Designing a minibinder against a pyridoxamine 5'-phosphate oxidase domain protein

How can a small helical protein grip a surface of strands, loops and helices where acids, bases and oily side chains lie close together? Covering nonpolar groups pays, but each polar group taken out of water needs a new partner. That is the problem a 67-residue minibinder faces on this target, a pyridoxamine 5'-phosphate oxidase N-terminal domain-containing protein from Actinomycetes.

Target sequence: MTAAPRPRGQRVQDARRRLDEDVDAWVATADRAGTPHLVPLSFLWDGETLLISTAAGNPTARNLRAGGRVRLTIGPTRDVVLIEGSAVVADRITDEVADAFATKTGFDPREQRDYPYFRIRPALIQAWREVNEIAGRDLMVGGEWLT

Starting binder: MESRAEIIRRSAERVRELAKDRSREEFDSIIRRFEKVVFNAPPDIDDDDDLADVLERAIEQLAKNSS

Predicted complex (target, then binder):
């Protein structure tokens, strides 16, 4: 017995709630040969972008510097929020933003040596729960929320 | 050569020692902050010396905030 599919407006609200409330996301990157890399990282959503931070020597950081392409998921696998976007090194974040990151995640990269921040701008966001939500799963295309 | 497991065990022991005389709330806070540093240095760090450095700096910062 499957609940009726959520209309897009409800899915947008649900996805934004996860972005605001969930602390960690699975982050997928790849090197130039296409070798995938998938790890969890803590993040901050500011309403438009996701901010993450990890050690500069990690494969994720190297992959993002090399190509900048990224995919993320948040939430459980039966309540999918899938994000595709591009990342850049965020080398000029304010103390206010860094404080917000630390408050949300419990992790303050400023306390560590060489944990760069990366800012991820979504281009595609999809959300679905069961097969009856595959249709209409696009919430953002080309960096624009669908109405 | 120190293994990854030995590095993690040694670091956990140091964190526990740092927190031994703290209130329950302070102890929990110190543990959570350490766990978040480890979480955001994913287990696929390729160089165990880098892992040891990351964990040592986290412990040093926790010690500074505790005095």
């Amino acid at each position: 017995m499957t609940a009726a599919p959520r209309p897009r407006g409800q899915r947008v609200q649900d996805a934004r709630r996860r972005l605001d409330e969930d602390v960690d996301a699975w982050v997928a990157t790849a090197d130039r040969a296409g070798t995938p890399h998938l790890v969890p990282l803590s993040f901050l959503w500011d309403g438009e972008t996701l901010l993450i931070s990890t050690a500069a020597g990690n494969p994720t950081a190297r992959n993002l510097r090399a190509g900048g392409r990224v995919r993320l998921t948040i939430g459980p696998t039966r309540d999918v929020v899938l994000i595709e976007g591009s990342a850049v090194v965020a080398d000029r974040i304010t103390d206010e933003v860094a404080d917000a990151f630390a408050t949300k995640t419990g992790f303050d990269p400023r306390e560590q040596r060489d944990y760069p921040y990366f800012r991820i701008r979504p281009a595609l966001i999809q959300a679905w729960r069961e097969v009856n939500e595959i249709a209409g799963r696009d919430l953002m295309v080309g960096g624009e929320w669908l109405t | 050569m120190e293994s990854r497991a030995e590095i993690i065990r040694r670091s956990a022991e140091r964190v526990r020692e740092l927190a031994k005389d703290r209130s329950r709330e302070e102890f929990d806070s110190i543990i959570r902050r350490f766990e978040k540093v480890v979480f955001n240095a994913p287990p696929d760090i390729d160089d165990d010396d880098d892992l040891a450095d990351v964990l040592e700096r986290a412990i040093e910062q926790l010690a500074k905030n505790s005095s």

All structures and binding outcomes here are computationally predicted, not measured. Each variant is compared with the parent sequence, the best design up to that point, and all mutations are in the binder.

Q: What happens on mutating Phe39 to Val and Asp44 to Phe, both in helix 2?

A: The variant ranks worse and is dropped. Phe39 rests against the target's Asp24, Pro40 and Leu41, while Asp44 hydrogen-bonds to target His37. The variant cannot be placed reliably, but valine plausibly covers less surface, and phenylalanine cannot replace the hydrogen bond.

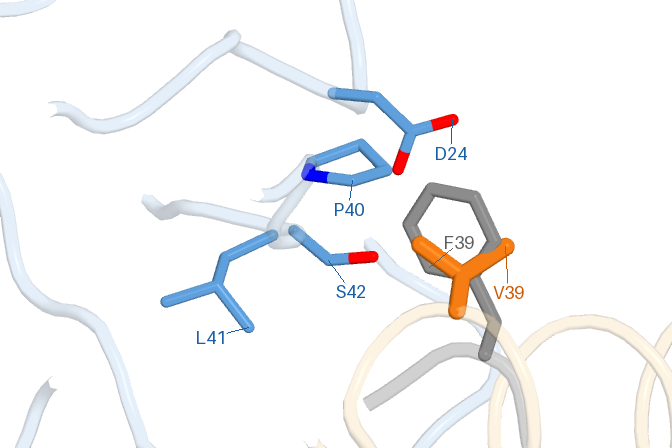
Phe39 to Val beside target Asp24, Pro40, Leu41 and Ser42, with the old side chain gray, the new one orange and target residues blue. These views use one predicted model apiece and draw its polar contacts as dashes; the text goes by what most predictions agree on, which may be fewer bonds.

Q: What about Phe39 to Met, with Asp46 to Pro in the loop after helix 2?

A: Computed binding goes down, so the parent sequence stays. The binder gives up its ring at 39 and the acid that pairs with target Arg62. With no dependable model of the complex, neither loss can be singled out.

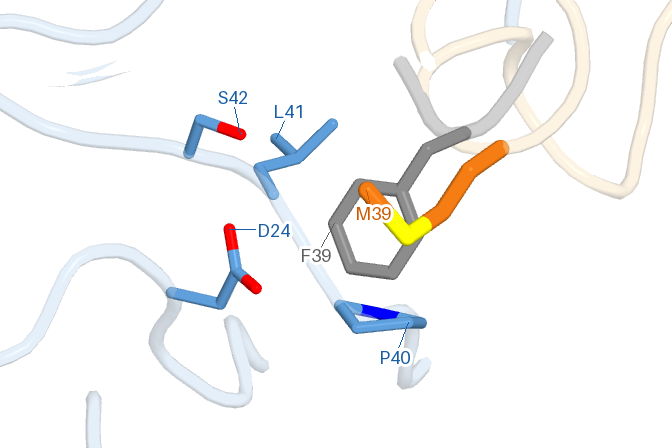
Phe39 to Met, overlaid on the earlier design's pose, near target Asp24, Pro40, Leu41 and Ser42.

Q: How do Ile45 to Met in that loop and Val54 to Thr in helix 3 fare?

A: They are predicted to strengthen binding and are kept. Val54 lies against target Tyr115. The similarly sized threonine, which has a hydroxyl, hydrogen-bonds to that tyrosine and also contacts target Gln112, with a backbone hydrogen bond. Binder position 45 only grazes the target either way, so threonine seems the likelier contributor.

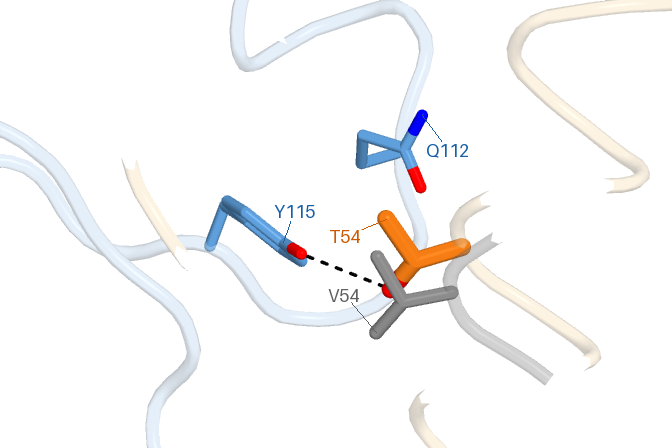
Val54 to Thr with target Gln112 and Tyr115.

Q: Suppose we take Val37 to Ala in helix 2 and Ala58 to Arg in helix 3?

A: The calculation disfavors the pair, and we discard it. Both original residues brush target Gln112, and Val37 also skims target Phe107. Such light contacts do not explain the result, and the variant's placement is uncertain.

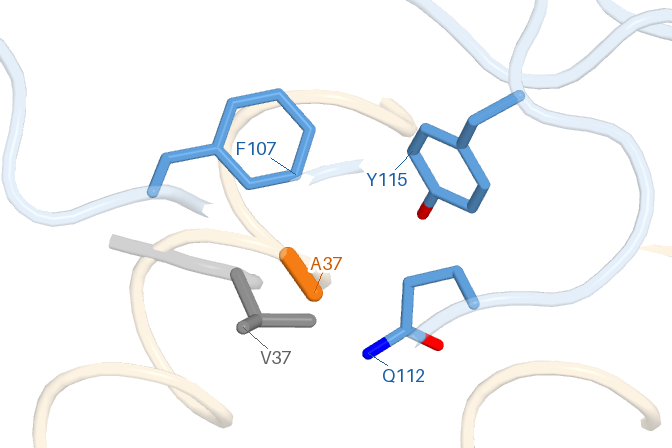
Val37 to Ala near target Phe107, Gln112 and Tyr115.

Q: What follows from Ala41 to Glu in helix 2, with Asp46 to Asn?

A: This variant ranks far worse and is set aside. Ala41 sits against target Tyr115 and makes a backbone hydrogen bond to target Asn58. A long, charged glutamate may not fit there, and neutral Asn46 cannot keep the salt bridge to target Arg62. No trustworthy structure confirms either explanation.

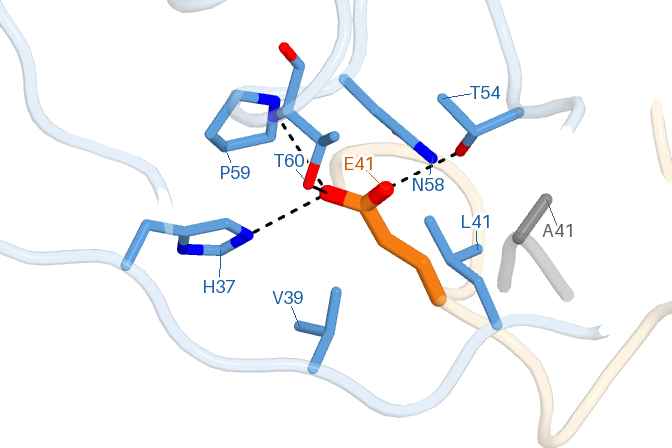
Ala41 to Glu amid target residues including Leu41, Thr54 and Asn58.

Q: And if Ala41 to Glu comes with its neighbor, Asn40 to Gln?

A: Computed binding falls sharply, and neither is kept. Asn40 hydrogen-bonds to the side chain and backbone of target Ser42, makes a backbone hydrogen bond to target Thr54 and touches target Phe107. An extra methylene could misalign that network, though the new geometry is unresolved. Glu41, common to both steep drops, is also suspect.

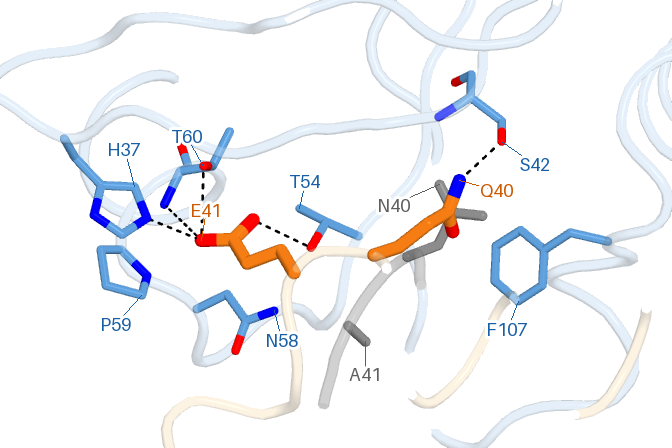
Ala41 to Glu and Asn40 to Gln near target residues including Ser42, Thr54, Asn58 and Phe107.

Q: How does helix 2 respond to Lys36 to Met and Asn40 to His?

A: These mutations are expected to hurt, so the parent sequence stands. Lys36 forms a salt bridge with target Asp24 and a hydrogen bond with target Ser42. Methionine lacks the charged amine, and histidine may not reproduce asparagine's hydrogen bonds, but no reliable binding mode emerges to check this.

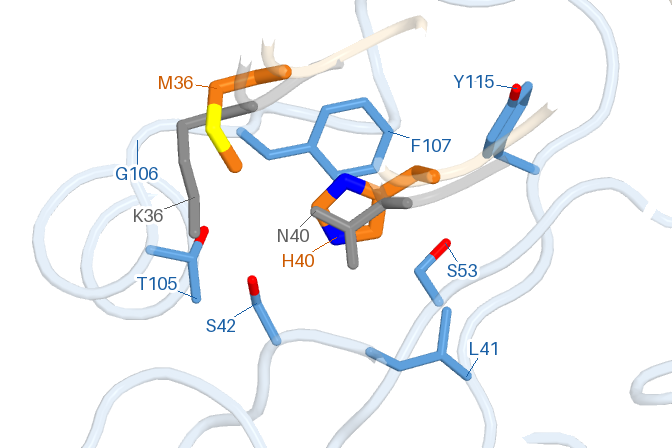
Asn40 to His and Lys36 to Met near target residues including Ser42, Gly106 and Phe107.

Q: What of Lys36 to Arg, with Gln61 to Phe in helix 3?

A: Computed binding goes up, and both carry forward. Arg36 keeps lysine's partners while adding a hydrogen bond to the backbone of target Thr105 and contact with target Phe107. Its broad guanidinium probably suits this cluster of acceptors. Phe61 lies against target Glu111 as glutamine does, and binder Arg33 gains a salt bridge to that glutamate. Either mutation may contribute.

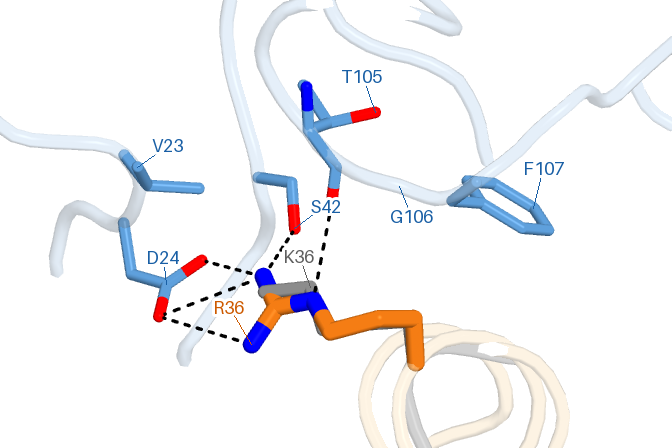
Lys36 to Arg with target Val23, Asp24, Ser42, Thr105, Gly106 and Phe107.

Q: What do Arg9 to Glu in helix 1 and Ser66 to Ala in helix 3 do?

A: The variant ranks better and becomes the parent sequence. Neither position keeps contact with the target, before or after, yet binder Ala41 regains contacts with target Asn58 and Tyr115. The effect is presumably indirect.

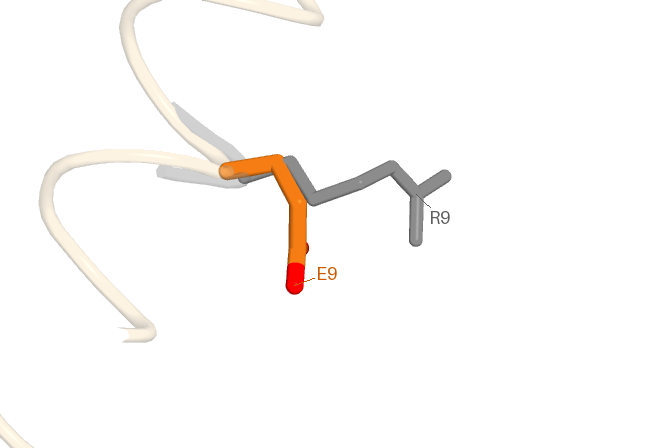
Arg9 to Glu, with no target residue close enough to draw.

Q: How about Val37 to Ile, Ala41 to Tyr and Phe61 to His together?

A: They are predicted to weaken binding greatly and are dropped. Ile37 still meets target Phe107, and His61 adds a hydrogen bond to target Glu111. Tyr41, however, loses the backbone bond to target Asn58 and only skims target Tyr115. Polar links to target His37, Arg62 and Gln112 also vanish, suggesting that the bulky ring displaces the binder.

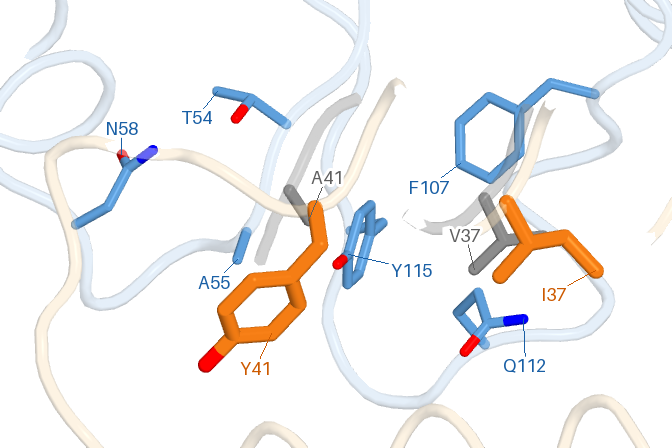
Ala41 to Tyr and Val37 to Ile near target residues including Asn58, Phe107 and Tyr115.

Q: What comes of Phe34 to Leu in helix 2 and Asp49 to Ala in helix 3?

A: The pair is strongly disfavored by the calculation and left behind. Neither site engages the target in either design, but binder Asp46 loses its salt bridge to target Arg62, and binder Thr54 its packing with target Gln112. The original residues may support the binder's own shape.

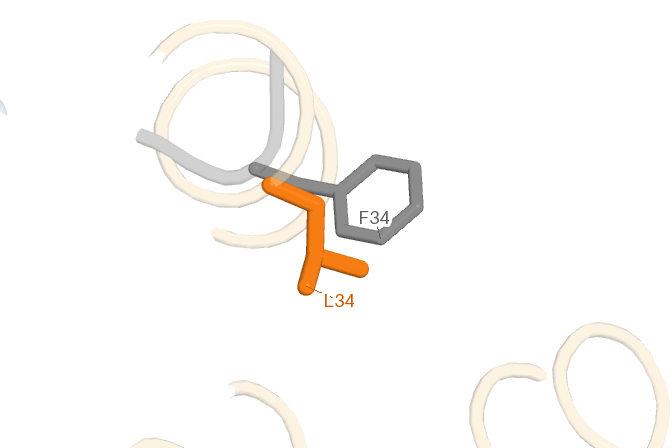
Phe34 to Leu, with no target residue within drawing distance.

Q: Suppose we try Ala41 to Gly and Met45 to Phe?

A: Computed binding drops steeply, so neither stays. Phe45 makes fuller contact with target Ala55 and Asn58. Gly41 keeps its backbone bond but loses contact with target Tyr115, and helix 3 loses bonds to target Glu111 and Gln112. Alanine's methyl may both fill space and steady the helix, although the new ring could also be disruptive.

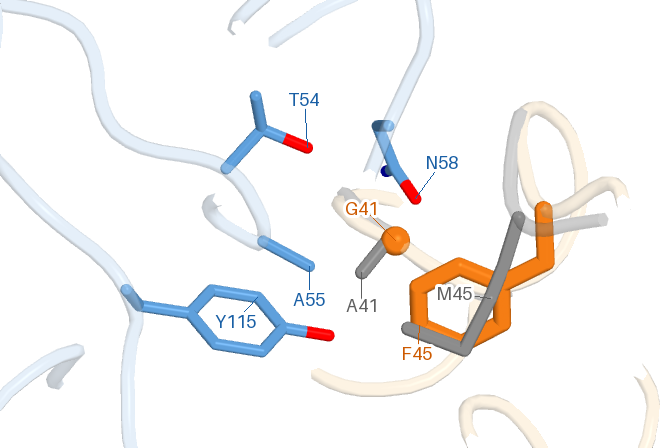
Ala41 to Gly and Met45 to Phe with target Thr54, Ala55, Asn58 and Tyr115.

Q: Where does Phe39 to Ile lead, alongside Arg57 to Met in helix 3?

A: To a variant that ranks far worse, which we discard. Ile39 scarcely reaches target Asp24 and Pro40 and loses target Leu41. Met57 still lies along target Gln112 and Arg113 and removes a like charge near the latter, but forfeits arginine's hydrogen bond to the backbone of target Glu111. Both losses plausibly matter.

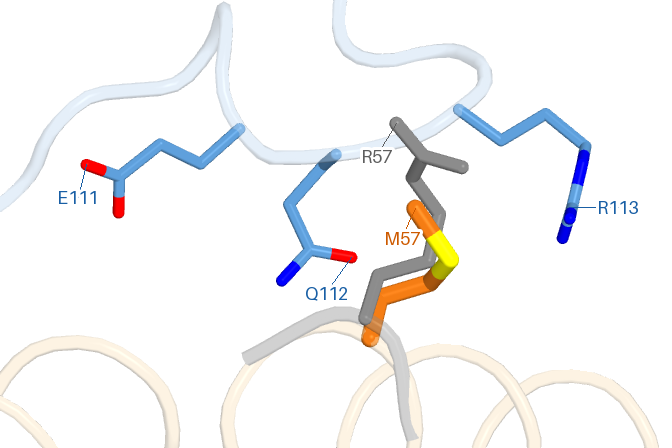
Arg57 to Met with target Glu111, Gln112 and Arg113.

Q: What about Phe27 to Tyr and Pro42 to Ala in helix 2, plus Asp53 to Glu in helix 3?

A: The set is expected to help and is adopted. Binder position 27 stays off the interface, and position 42 gives up a faint touch on target Tyr115. Glu53 preserves the salt bridge to target Arg113, perhaps with an easier reach, but the contacts show no clear cause.

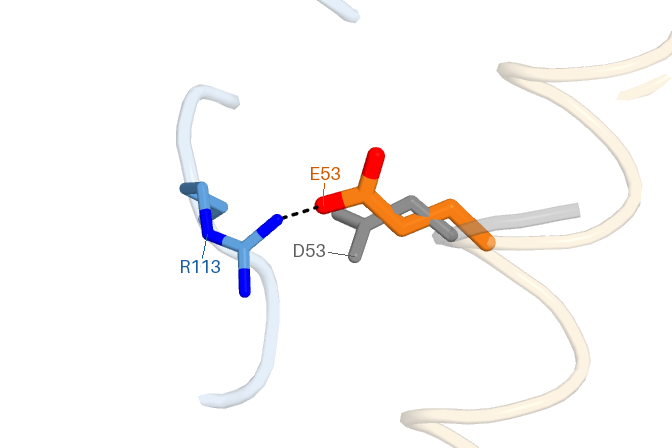
Asp53 to Glu with target Arg113.

Q: How do Arg4 to Lys and Ala12 to Arg in helix 1 combine with Ser29 to Ala in helix 2 and Asp46 to Ile?

A: The calculation favors them, and all enter the parent sequence. Only position 46 touches the target. By now Asp46 rests on target Pro59 without its earlier salt bridge, and isoleucine may suit that nonpolar ring better. Binder Arg33 also gains a backbone partner in target Gly106, so credit is uncertain.

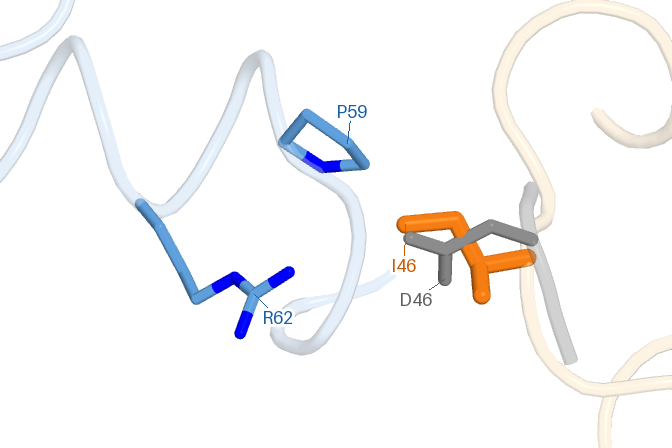
Asp46 to Ile with target Pro59 and Arg62.

Q: What happens with Glu2 to Leu and Arg22 to Lys in loops, and Leu18 to Ile in helix 1?

A: Computed binding is essentially unchanged, and the parent sequence is retained. None of these positions has a lasting target contact. Binder Arg33 loses its hydrogen bond to target Gly106, which hints that this bond matters little.

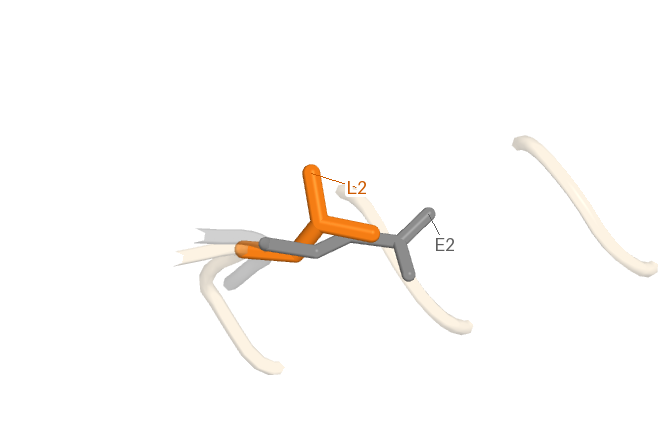
Glu2 to Leu, with no target residue near enough to show.

Q: And Asp48 to Pro, Glu60 to Arg and Asn65 to Arg, all in helix 3?

A: They are predicted to strengthen binding, and we keep them. None holds a target contact, before or after. Binder Met45 regains contact with target Asn58, while some contact with target Gly106 and His37 is lost. Altered charge or backbone stiffness might be responsible; the contacts do not settle it.

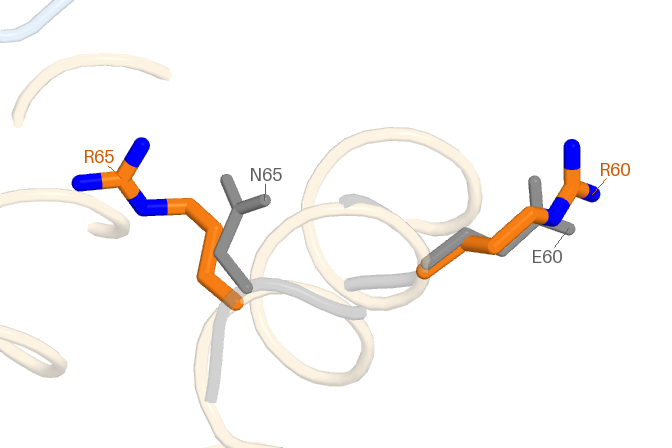
Asn65 to Arg and Glu60 to Arg, with no target residue close enough to draw.

Q: What is the effect of Ala41 to Val, Asp44 to Glu and Arg57 to His?

A: They are expected to hurt badly and are rejected. In the parent sequence, Ala41 lightly touches target Asn58 and Tyr115, Asp44 hydrogen-bonds to target His37 and Thr60, and Arg57 bonds to the backbone of target Glu111. Added bulk, a longer acid and a shorter reach could each interfere, but the variant's position on the target is undetermined.

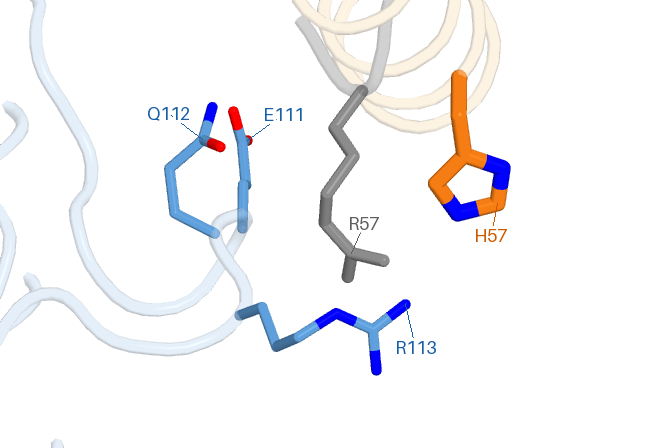
Arg57 to His, overlaid on the earlier design's pose, with target Glu111, Gln112 and Arg113.

The best design overall is the variant that adds Pro48, Arg60 and Arg65 to the mutations kept earlier. It ranks far better than the start, and its interface is predicted with confidence.

Final binder: MESKAEIIERSRERVRELAKDRSREEYDAIIRRFERVVFNAAPDMIDPDDLAETLERAIRFLAKRAS

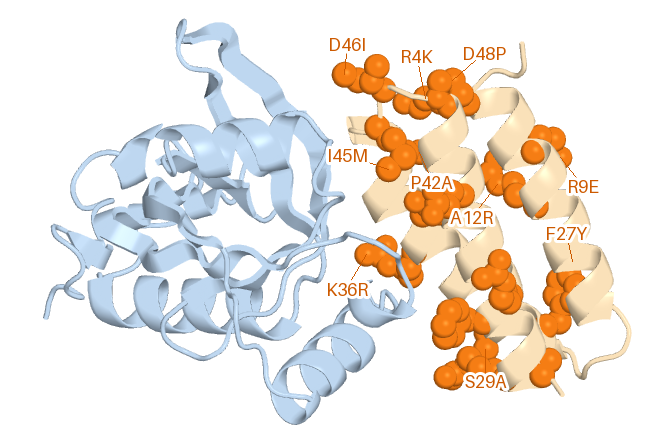
The final complex, with the target pale blue, the binder pale orange and side chains that differ from the start as orange spheres.

What, then, does this target want? On helix 2, the predictions favor arginine at 36 for target Asp24, Ser42 and Thr105, an aromatic ring at 39 over target Pro40 and Leu41, a short amide at 40 for target Ser42, and a short acid at 44 for target His37 and Thr60. In the following loop, nonpolar Met45 and Ile46 cover target Asn58 and Pro59.

On helix 3, they favor an acid at 53 for target Arg113, threonine at 54 for target Gln112 and Tyr115, and arginine at 57 for the backbone of target Glu111, a residue also met by binder Arg33 and Phe61.

The predictions argue most consistently against replacing binder Ala41, since every variant with a larger or smaller residue there ranks far worse. They also discourage removing the ring at 39, reshaping the polar side chains at 40, 44 and 57, or assuming that positions off the interface are free to change. Because no mutation appears alone, each of these preferences remains an inference.